# A minibinder for an archaeal transcription elongation factor

The target is a transcription elongation factor from a Nitrososphaerales archaeon, or possibly one domain of it: MGRRRRRVIKTMKRTLPKVYTCPQCGMASIKVSTKEENLAKIVCGNCGLRYDYPLGVKKHPIDIYNEFVDKFMSGRLVSK

The starting design is a minibinder of 72 residues: DQEQLQQIIIRILLNIIRYYQYYIRELLEELKKAKGGGGGARKELEQELQQVMQRRQRNLKRLAEALQQLLL

Here is the predicted structure of the unmutated complex.
């Protein structure tokens, strides 16, 4: 019964924004680019945070963002 | 200061969860299209769906933990 159309349906029809919340500055300004097959680029248009994320396999942008945030919050990313 | 950071974290987790809900919906639509297809393509979609559902669940757990800390 995991259908969204009927029960809770007021529903998730909206197109999601292509920008994400930046974990450094808090603005909705992170863009994830997968123009290259082996590299994702994460850029904050507000504070200038940059991270190059190596891809072993093609990933959905949300998976890339999720992993980036996970690493950023754990202190494993050194942006300066 | 710490409260501001916690609020940013919660907003990030909510955004991630909403994106995964959308991703799950797209995978379910693709599974419907693959109904008559070869078993390999359908099995790959099912494995991806399972992984995405697990990622969503992990972030729901993180959200619950972050909310509990905010209330303390």
């Amino acid at each position: 019964m995991g259908r969204r159309r009927r029960r809770v349906i007021k529903t998730m029809k909206r197109t999601l924004p292509k920008v994400y919340t930046c974990p450094q500055c808090g603005m909705a300004s992170i863009k994830v680019s997968t123009k290259e097959e082996n590299l994702a680029k994460i850029v904050c248009g507000n504070c200038g945070l940059r991270y190059d994320y190596p891809l072993g396999v093609k990933k959905h942008p949300i998976d890339i963002y999720n992993e980036f945030v996970d690493k950023f919050m754990s202190g494993r990313l050194v942006s300066k | 200061d710490q409260e501001q950071l916690q609020q940013i974290i919660i907003r990030i987790l909510l955004n991630i969860i909403r994106y995964y809900q959308y991703y799950i919906r797209e995978l379910l639509e693709e599974l419907k299209k693959a109904k008559g297809g070869g078993g390999g393509a359908r099995k790959e979609l099912e494995q991806e769906l399972q992984q995405v559902m697990q990622r969503r669940q992990r972030n729901l757990k993180r959200l619950a933990e972050a909310l509990q800390q905010l209330l303390l």

Every structure and every verdict on binding here comes from computation, and none from experiment.

At the outset, the binder's helix 1 lies across a target loop stretch, from Leu16 to Gly26, and a target helix bearing Ile62, Asp63, Tyr65, Asn66, Val69 and Met73. Binder isoleucines and tyrosines supply most of the packing. Helix 2 adds polar links, with binder Arg55, Asn59 and Arg62 meeting target Asp63, Asn66 and Asp70, respectively. Each variant makes a single substitution in the running best, which is initially the starting design.

## Helix 1 and the edges of the site

Assuming the Y20N variant were built, would it beat the running best at binding the target?

Prediction: Probably not; it would fall far short. Binder Tyr20, in helix 1, rests against target Ile62 and Asn66 and hydrogen-bonds to Asp63 and Asn66. With asparagine, the binder finds no reliable placement. The shorter side chain presumably cannot fill the ring's space or reach as far as its hydroxyl.

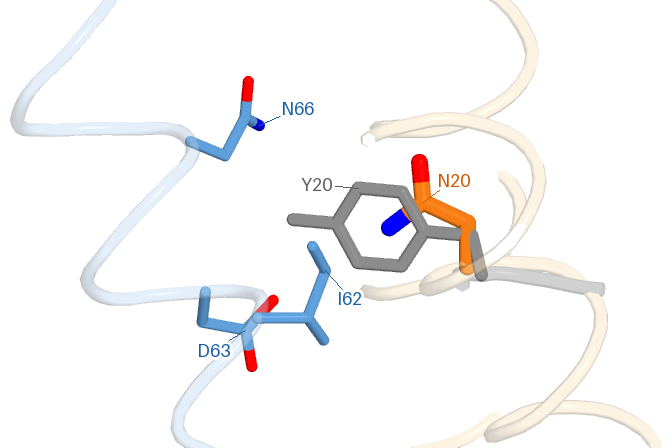
Y20N overlaid on the earlier pose near target Ile62, Asp63 and Asn66, with the old side chain gray, the new one orange and target residues blue. These views use one predicted model apiece and draw its polar contacts as dashes; some don't hold up in repeat predictions, and the text doesn't count them.

Would the E26Q variant bind the target more weakly than the running best, or more strongly?

Prediction: Probably neither; they are roughly equal. Binder Glu26, farther along helix 1, has no lasting contact with the target. Glutamine settles against target Met12, and binder Tyr22 picks up target Thr15. These additions apparently count for little, and Glu26 stays.

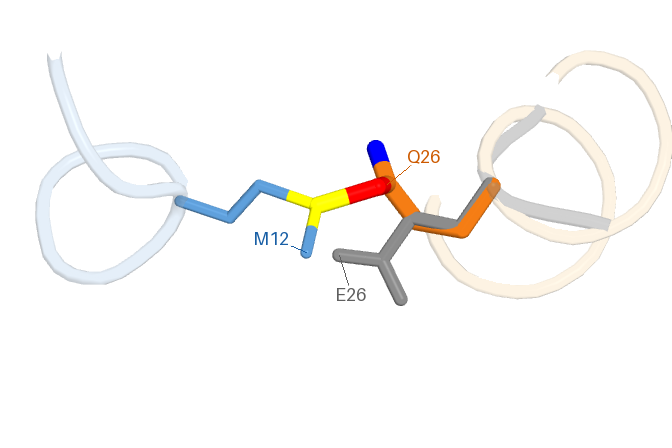
E26Q beside target Met12, with the old binder overlaid on the new pose.

How does the R62Y variant stack up against the running best on binding?

Prediction: Roughly level. Binder Arg62, in helix 2, forms a salt bridge with target Asp70, whereas tyrosine makes no steady contact. The bridge seems dispensable, perhaps because water competes for charged groups at a protein's surface. The running best is unchanged.

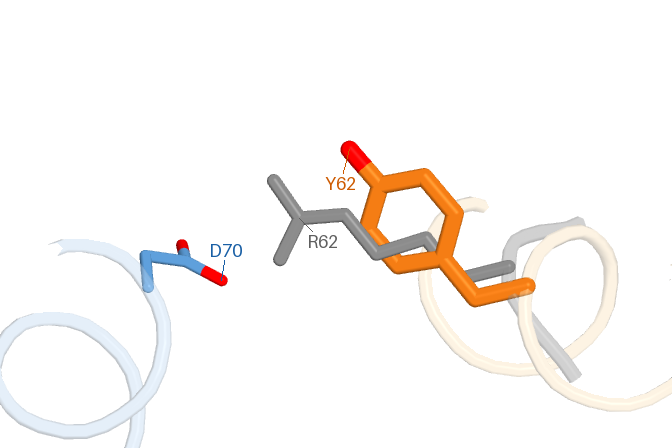
R62Y and target Asp70.

Would R11F be a gain or a loss for binding to the target?

Prediction: Neither one. Binder Arg11, in helix 1, donates a hydrogen bond to the backbone of target Gly26. Phenylalanine cannot do that, but leans on target Thr21 instead. The exchange looks about even, and arginine remains.

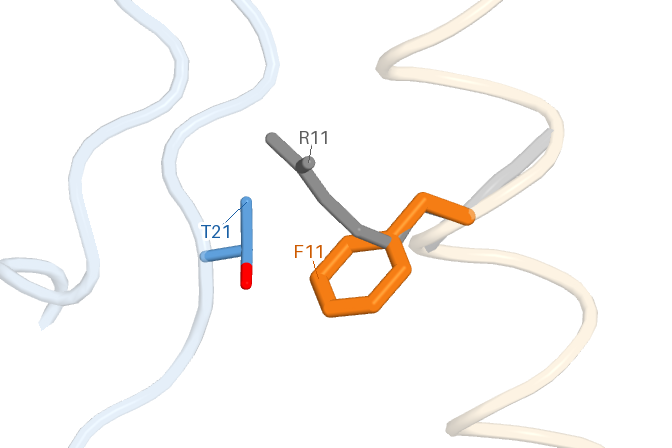
R11F beside target Thr21, with the old binder overlaid on the new pose.

Would you expect N15D to help this binder engage the target?

Prediction: Yes, it should help. Binder Asn15, in helix 1, hydrogen-bonds to target Thr21, and aspartate does the same, while binder Tyr22 loses touch with target Leu16. The contacts alone do not explain the gain. A charged acceptor may make a better hydrogen bond, or a negative charge may suit a target rich in lysine and arginine. N15D enters the running best.

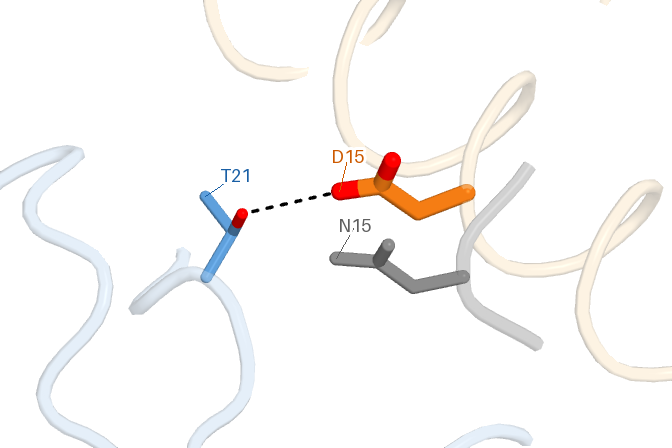
N15D and target Thr21.

## Around target Ile62 and Asn66

If the N59Y variant were made, would it bind the target better than the running best?

Prediction: Probably not; it would trail by a wide margin. Binder Asn59 reaches from helix 2 to hydrogen-bond with target Asn66. With tyrosine there, the modelled complex has no dependable arrangement. A large ring may simply not fit where the small amide does.

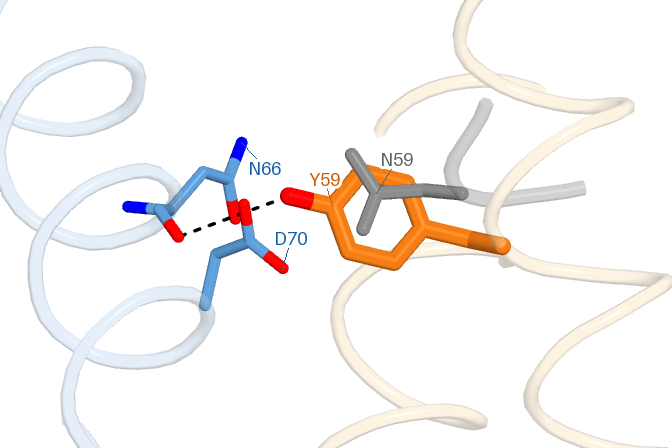
N59Y with target Asn66 and Asp70.

Would the Y23W variant bind more weakly than the running best, or more strongly?

Prediction: Much more strongly, most likely. Binder Tyr23, in helix 1, lies against target His60 and Ile62. Tryptophan keeps those partners and adds target Asp63, along with Ile9 and Met12 in the target's N-terminal helix. The pose shifts, and binder Tyr22 regains target Leu16 while also touching and hydrogen-bonding to Thr15.

The broader ring appears to bridge the target's N-terminal helix and the region around Ile62, burying more nonpolar surface. Y23W joins N15D in the running best.

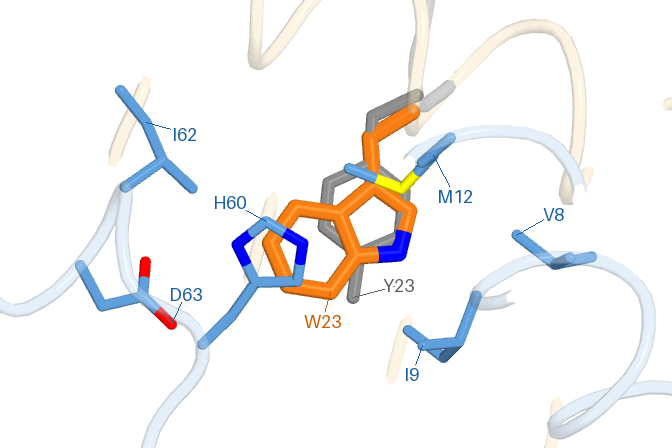
Y23W among target Val8, Ile9, Met12, His60, Ile62 and Asp63, with the old binder overlaid on the new pose.

With Trp23 in place, how does the Y20N variant compare with the running best on binding?

Prediction: Far behind it. Binder Asn20 only grazes target Asn66, giving up tyrosine's hydrogen bonds and its contact with Ile62. The losses spread along helix 1: Trp23 comes off target Ile62, and binder Glu26 and Leu27 leave target Val8, which they touch in the running best. Tyr20 seems to help seat its neighbours.

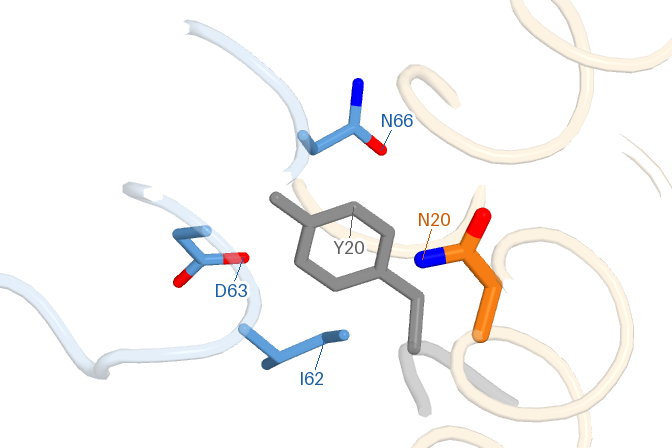
Y20N with target Ile62, Asp63 and Asn66.

On this same background, would N59Y be a gain or a loss for binding?

Prediction: A large loss. In place of Asn59's hydrogen bond to target Asn66, tyrosine again leaves the binder's position uncertain. Better packing on helix 1 evidently cannot make up for this substitution on helix 2.

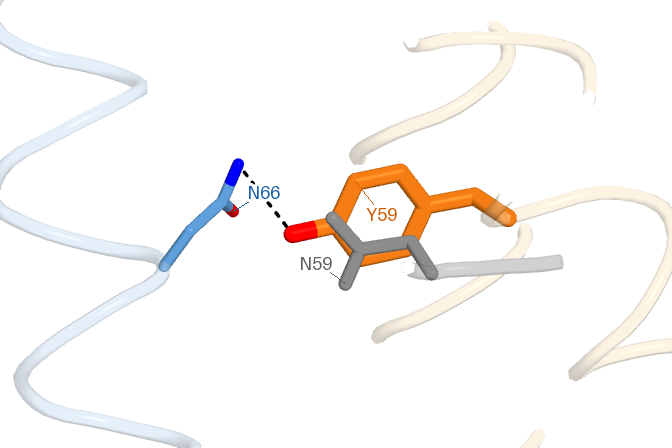
N59Y and target Asn66.

## The face of helix 2

Would you expect L63F to help the binder engage the target?

Prediction: No, it should hinder engagement badly. Binder Leu63 has no persistent target contact, while phenylalanine reaches target Asn66 and Val69. The pose moves, bringing binder Leu5 against target Met73 and Arg76 and giving Asp15 a hydrogen bond to the backbone of target Thr21.

However, binder Ile16 parts from target Tyr65 and Val69, and binder Tyr20 loses its hydrogen bond to Asn66. The added bulk probably levers helix 1 out of its seat.

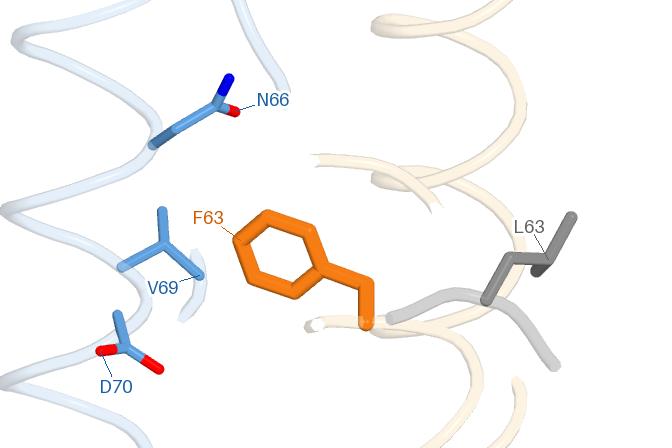
L63F near target Asn66, Val69 and Asp70, with the old binder overlaid on the new pose.

Assuming the A66M variant were built, would it outdo the running best at binding?

Prediction: Probably not; it would fall well short. Binder Ala66 makes no steady contact, and methionine extends to target Asp70 and Met73. Again the pose shifts. Binder Leu5 meets target Met73, Asp15 bonds to the backbone of Thr21, and Asn59 presses against Asn66.

Meanwhile, binder Ile16 loses target Tyr65, Asn66 and Val69. As with L63F, new contacts at the edge seem a poor trade for central packing.

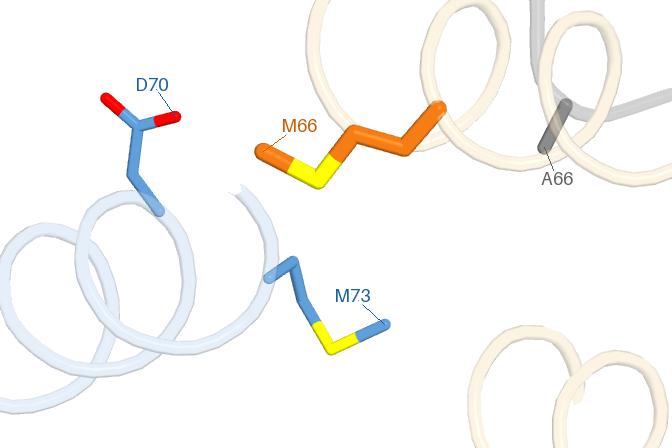
A66M with target Asp70 and Met73.

Would the N59H variant bind the target more weakly than the running best, or more strongly?

Prediction: Much more weakly, most likely. Histidine preserves Asn59's hydrogen bond to target Asn66 and also stacks up against that residue. Yet helix 1 loosens: binder Ile16 leaves target Val69, Tyr20 stops packing against Asn66, and Tyr22 no longer rests on Thr15. Taken with N59Y, this suggests that a ring is too bulky here even when the hydrogen bond survives.

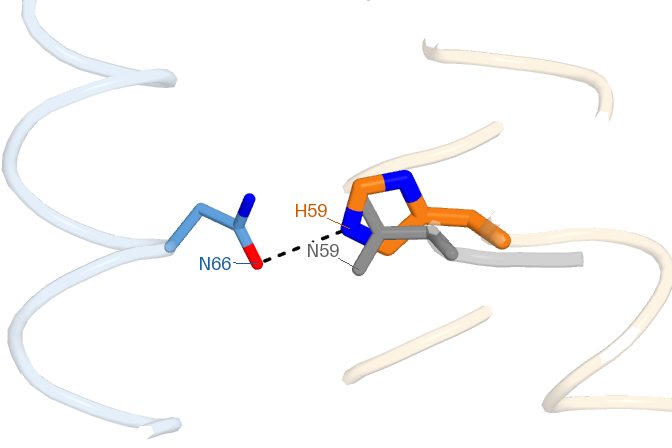
N59H and target Asn66.

## Near target Thr21 and Met73

Where does the R11K variant stand against the running best on binding?

Prediction: About level. Lysine keeps the positive charge and trades Arg11's hydrogen bond to the target Gly26 backbone for one to target Thr21. Since phenylalanine is also tolerated, this position on helix 1 appears undemanding. Arg11 is retained.

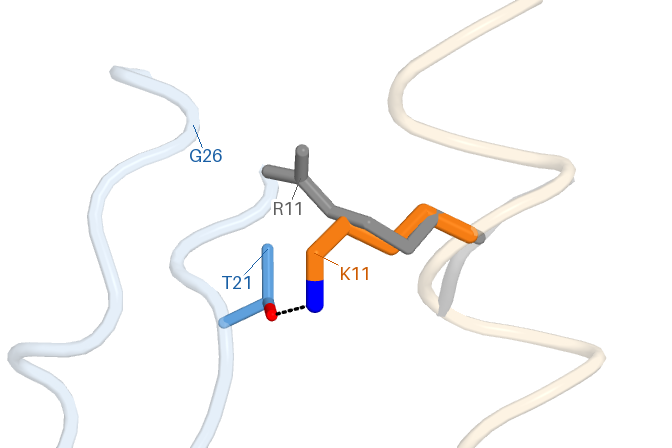
R11K with target Thr21 and Gly26.

Would I9K count as a gain or a loss for binding?

Prediction: Neither. Binder Ile9, early in helix 1, touches target Met73, and so does lysine, plausibly through the hydrocarbon part of its side chain. Binder Ile12 gains Met73 as Ile16 loses target Val69. The changes seem to balance, and the binder keeps Ile9.

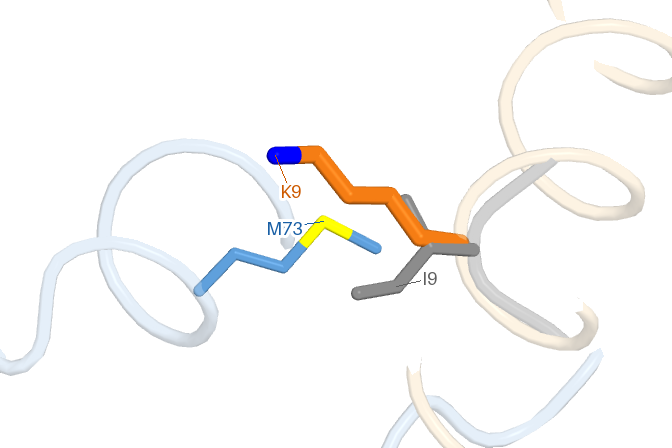
I9K and target Met73.

## Polar contacts on both helices

Should Y20D help this binder engage the target?

Prediction: No, it should be a severe hindrance. Tyr20's hold on target Ile62, Asp63 and Asn66 gives way to a complex that cannot be modelled with confidence. Aspartate lacks the ring and the reach, as asparagine does, and its charge may also be repelled by target Asp63.

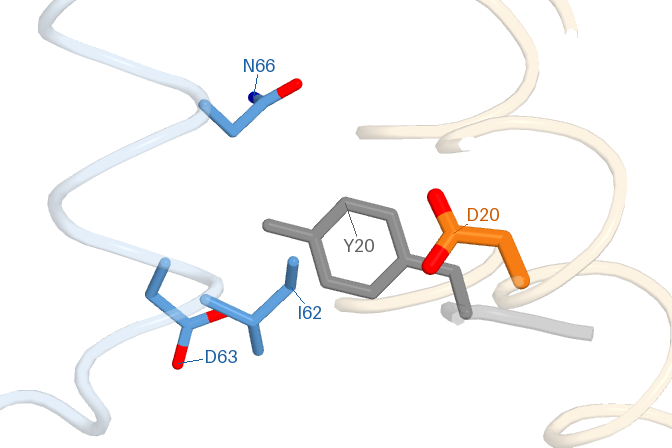
Y20D with target Ile62, Asp63 and Asn66.

Were the E44R variant built, would it beat the running best at binding?

Prediction: Probably not; it would fall short. In the running best, Glu44 of helix 2 hydrogen-bonds to the backbone of target Gly2 and lies against Arg5. Arginine holds neither contact. Binder Tyr22 also loses its packing and hydrogen bond with target Thr15, and Trp23 loses target Ile9. The target's N-terminus is crowded with arginines, so charge repulsion is a likely cause.

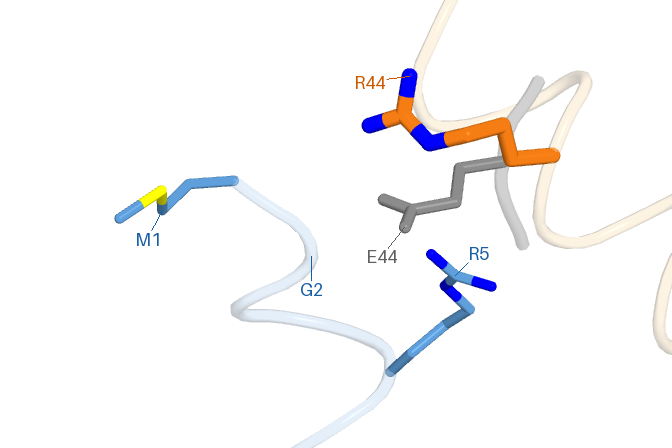
E44R with target Met1, Gly2 and Arg5.

Would the Y20F variant bind more weakly than the running best, or more strongly?

Prediction: More weakly, most likely. Phenylalanine is tyrosine without the hydroxyl. It still rests on target Ile62, but loses the hydrogen bonds to Asp63 and Asn66 and the packing against Asn66. Binder Ile16 also slips off target Val69, and binder Arg62 no longer lies against target Asp70. The setback is smaller than with asparagine or aspartate, suggesting that ring and hydroxyl each contribute.

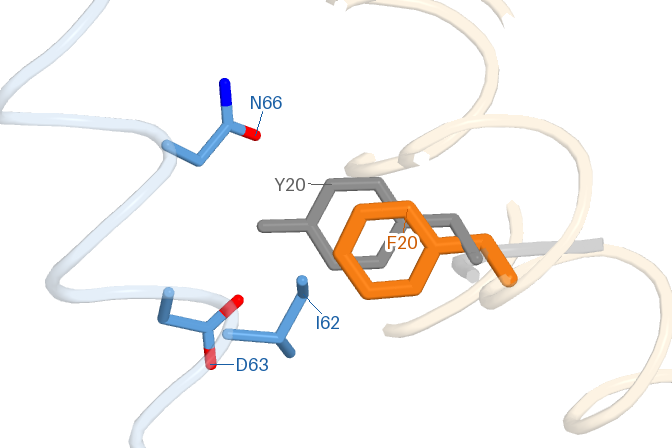
Y20F with target Ile62, Asp63 and Asn66.

## The whole interface

The best design overall carries N15D and Y23W: DQEQLQQIIIRILLDIIRYYQYWIRELLEELKKAKGGGGGARKELEQELQQVMQRRQRNLKRLAEALQQLLL

Its interface is modelled with confidence, and it is predicted to bind far better than the starting design.

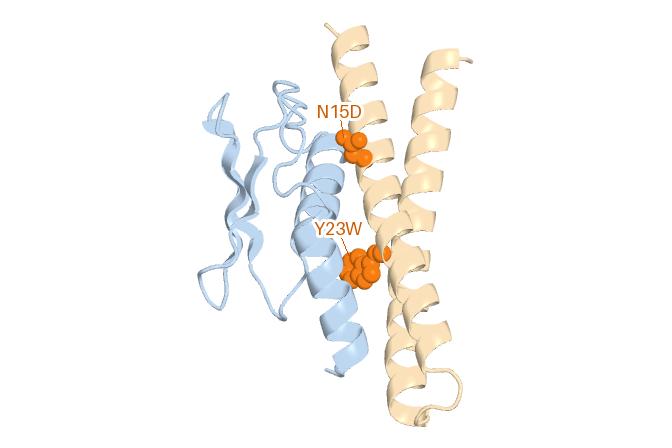
The final complex, with the target pale blue, the binder pale orange and the side chains that differ from the start as orange spheres.

So what does this target want from a binder? The predictions favor a closely seated helix 1, with tyrosine at position 20 for both its ring and its hydroxyl, and tryptophan at 23 spanning target Ile9, Met12 and Ile62. Binder Ile12, Ile16, Tyr19 and Tyr22 supply the surrounding packing, though none is itself substituted. Aspartate is preferred to asparagine at 15, although it shows no steady contact in the final model.

On helix 2, the predictions favor a compact asparagine at 59 to meet target Asn66, and glutamate at 44 facing the basic N-terminus. Binder positions 9, 11, 26 and 62 tolerate the alternatives tried. The models argue against shortening Tyr20 or removing its hydroxyl, placing a positive charge at 44, and adding bulk at 59, 63 or 66, where a new contact can come at the expense of helix 1's fit.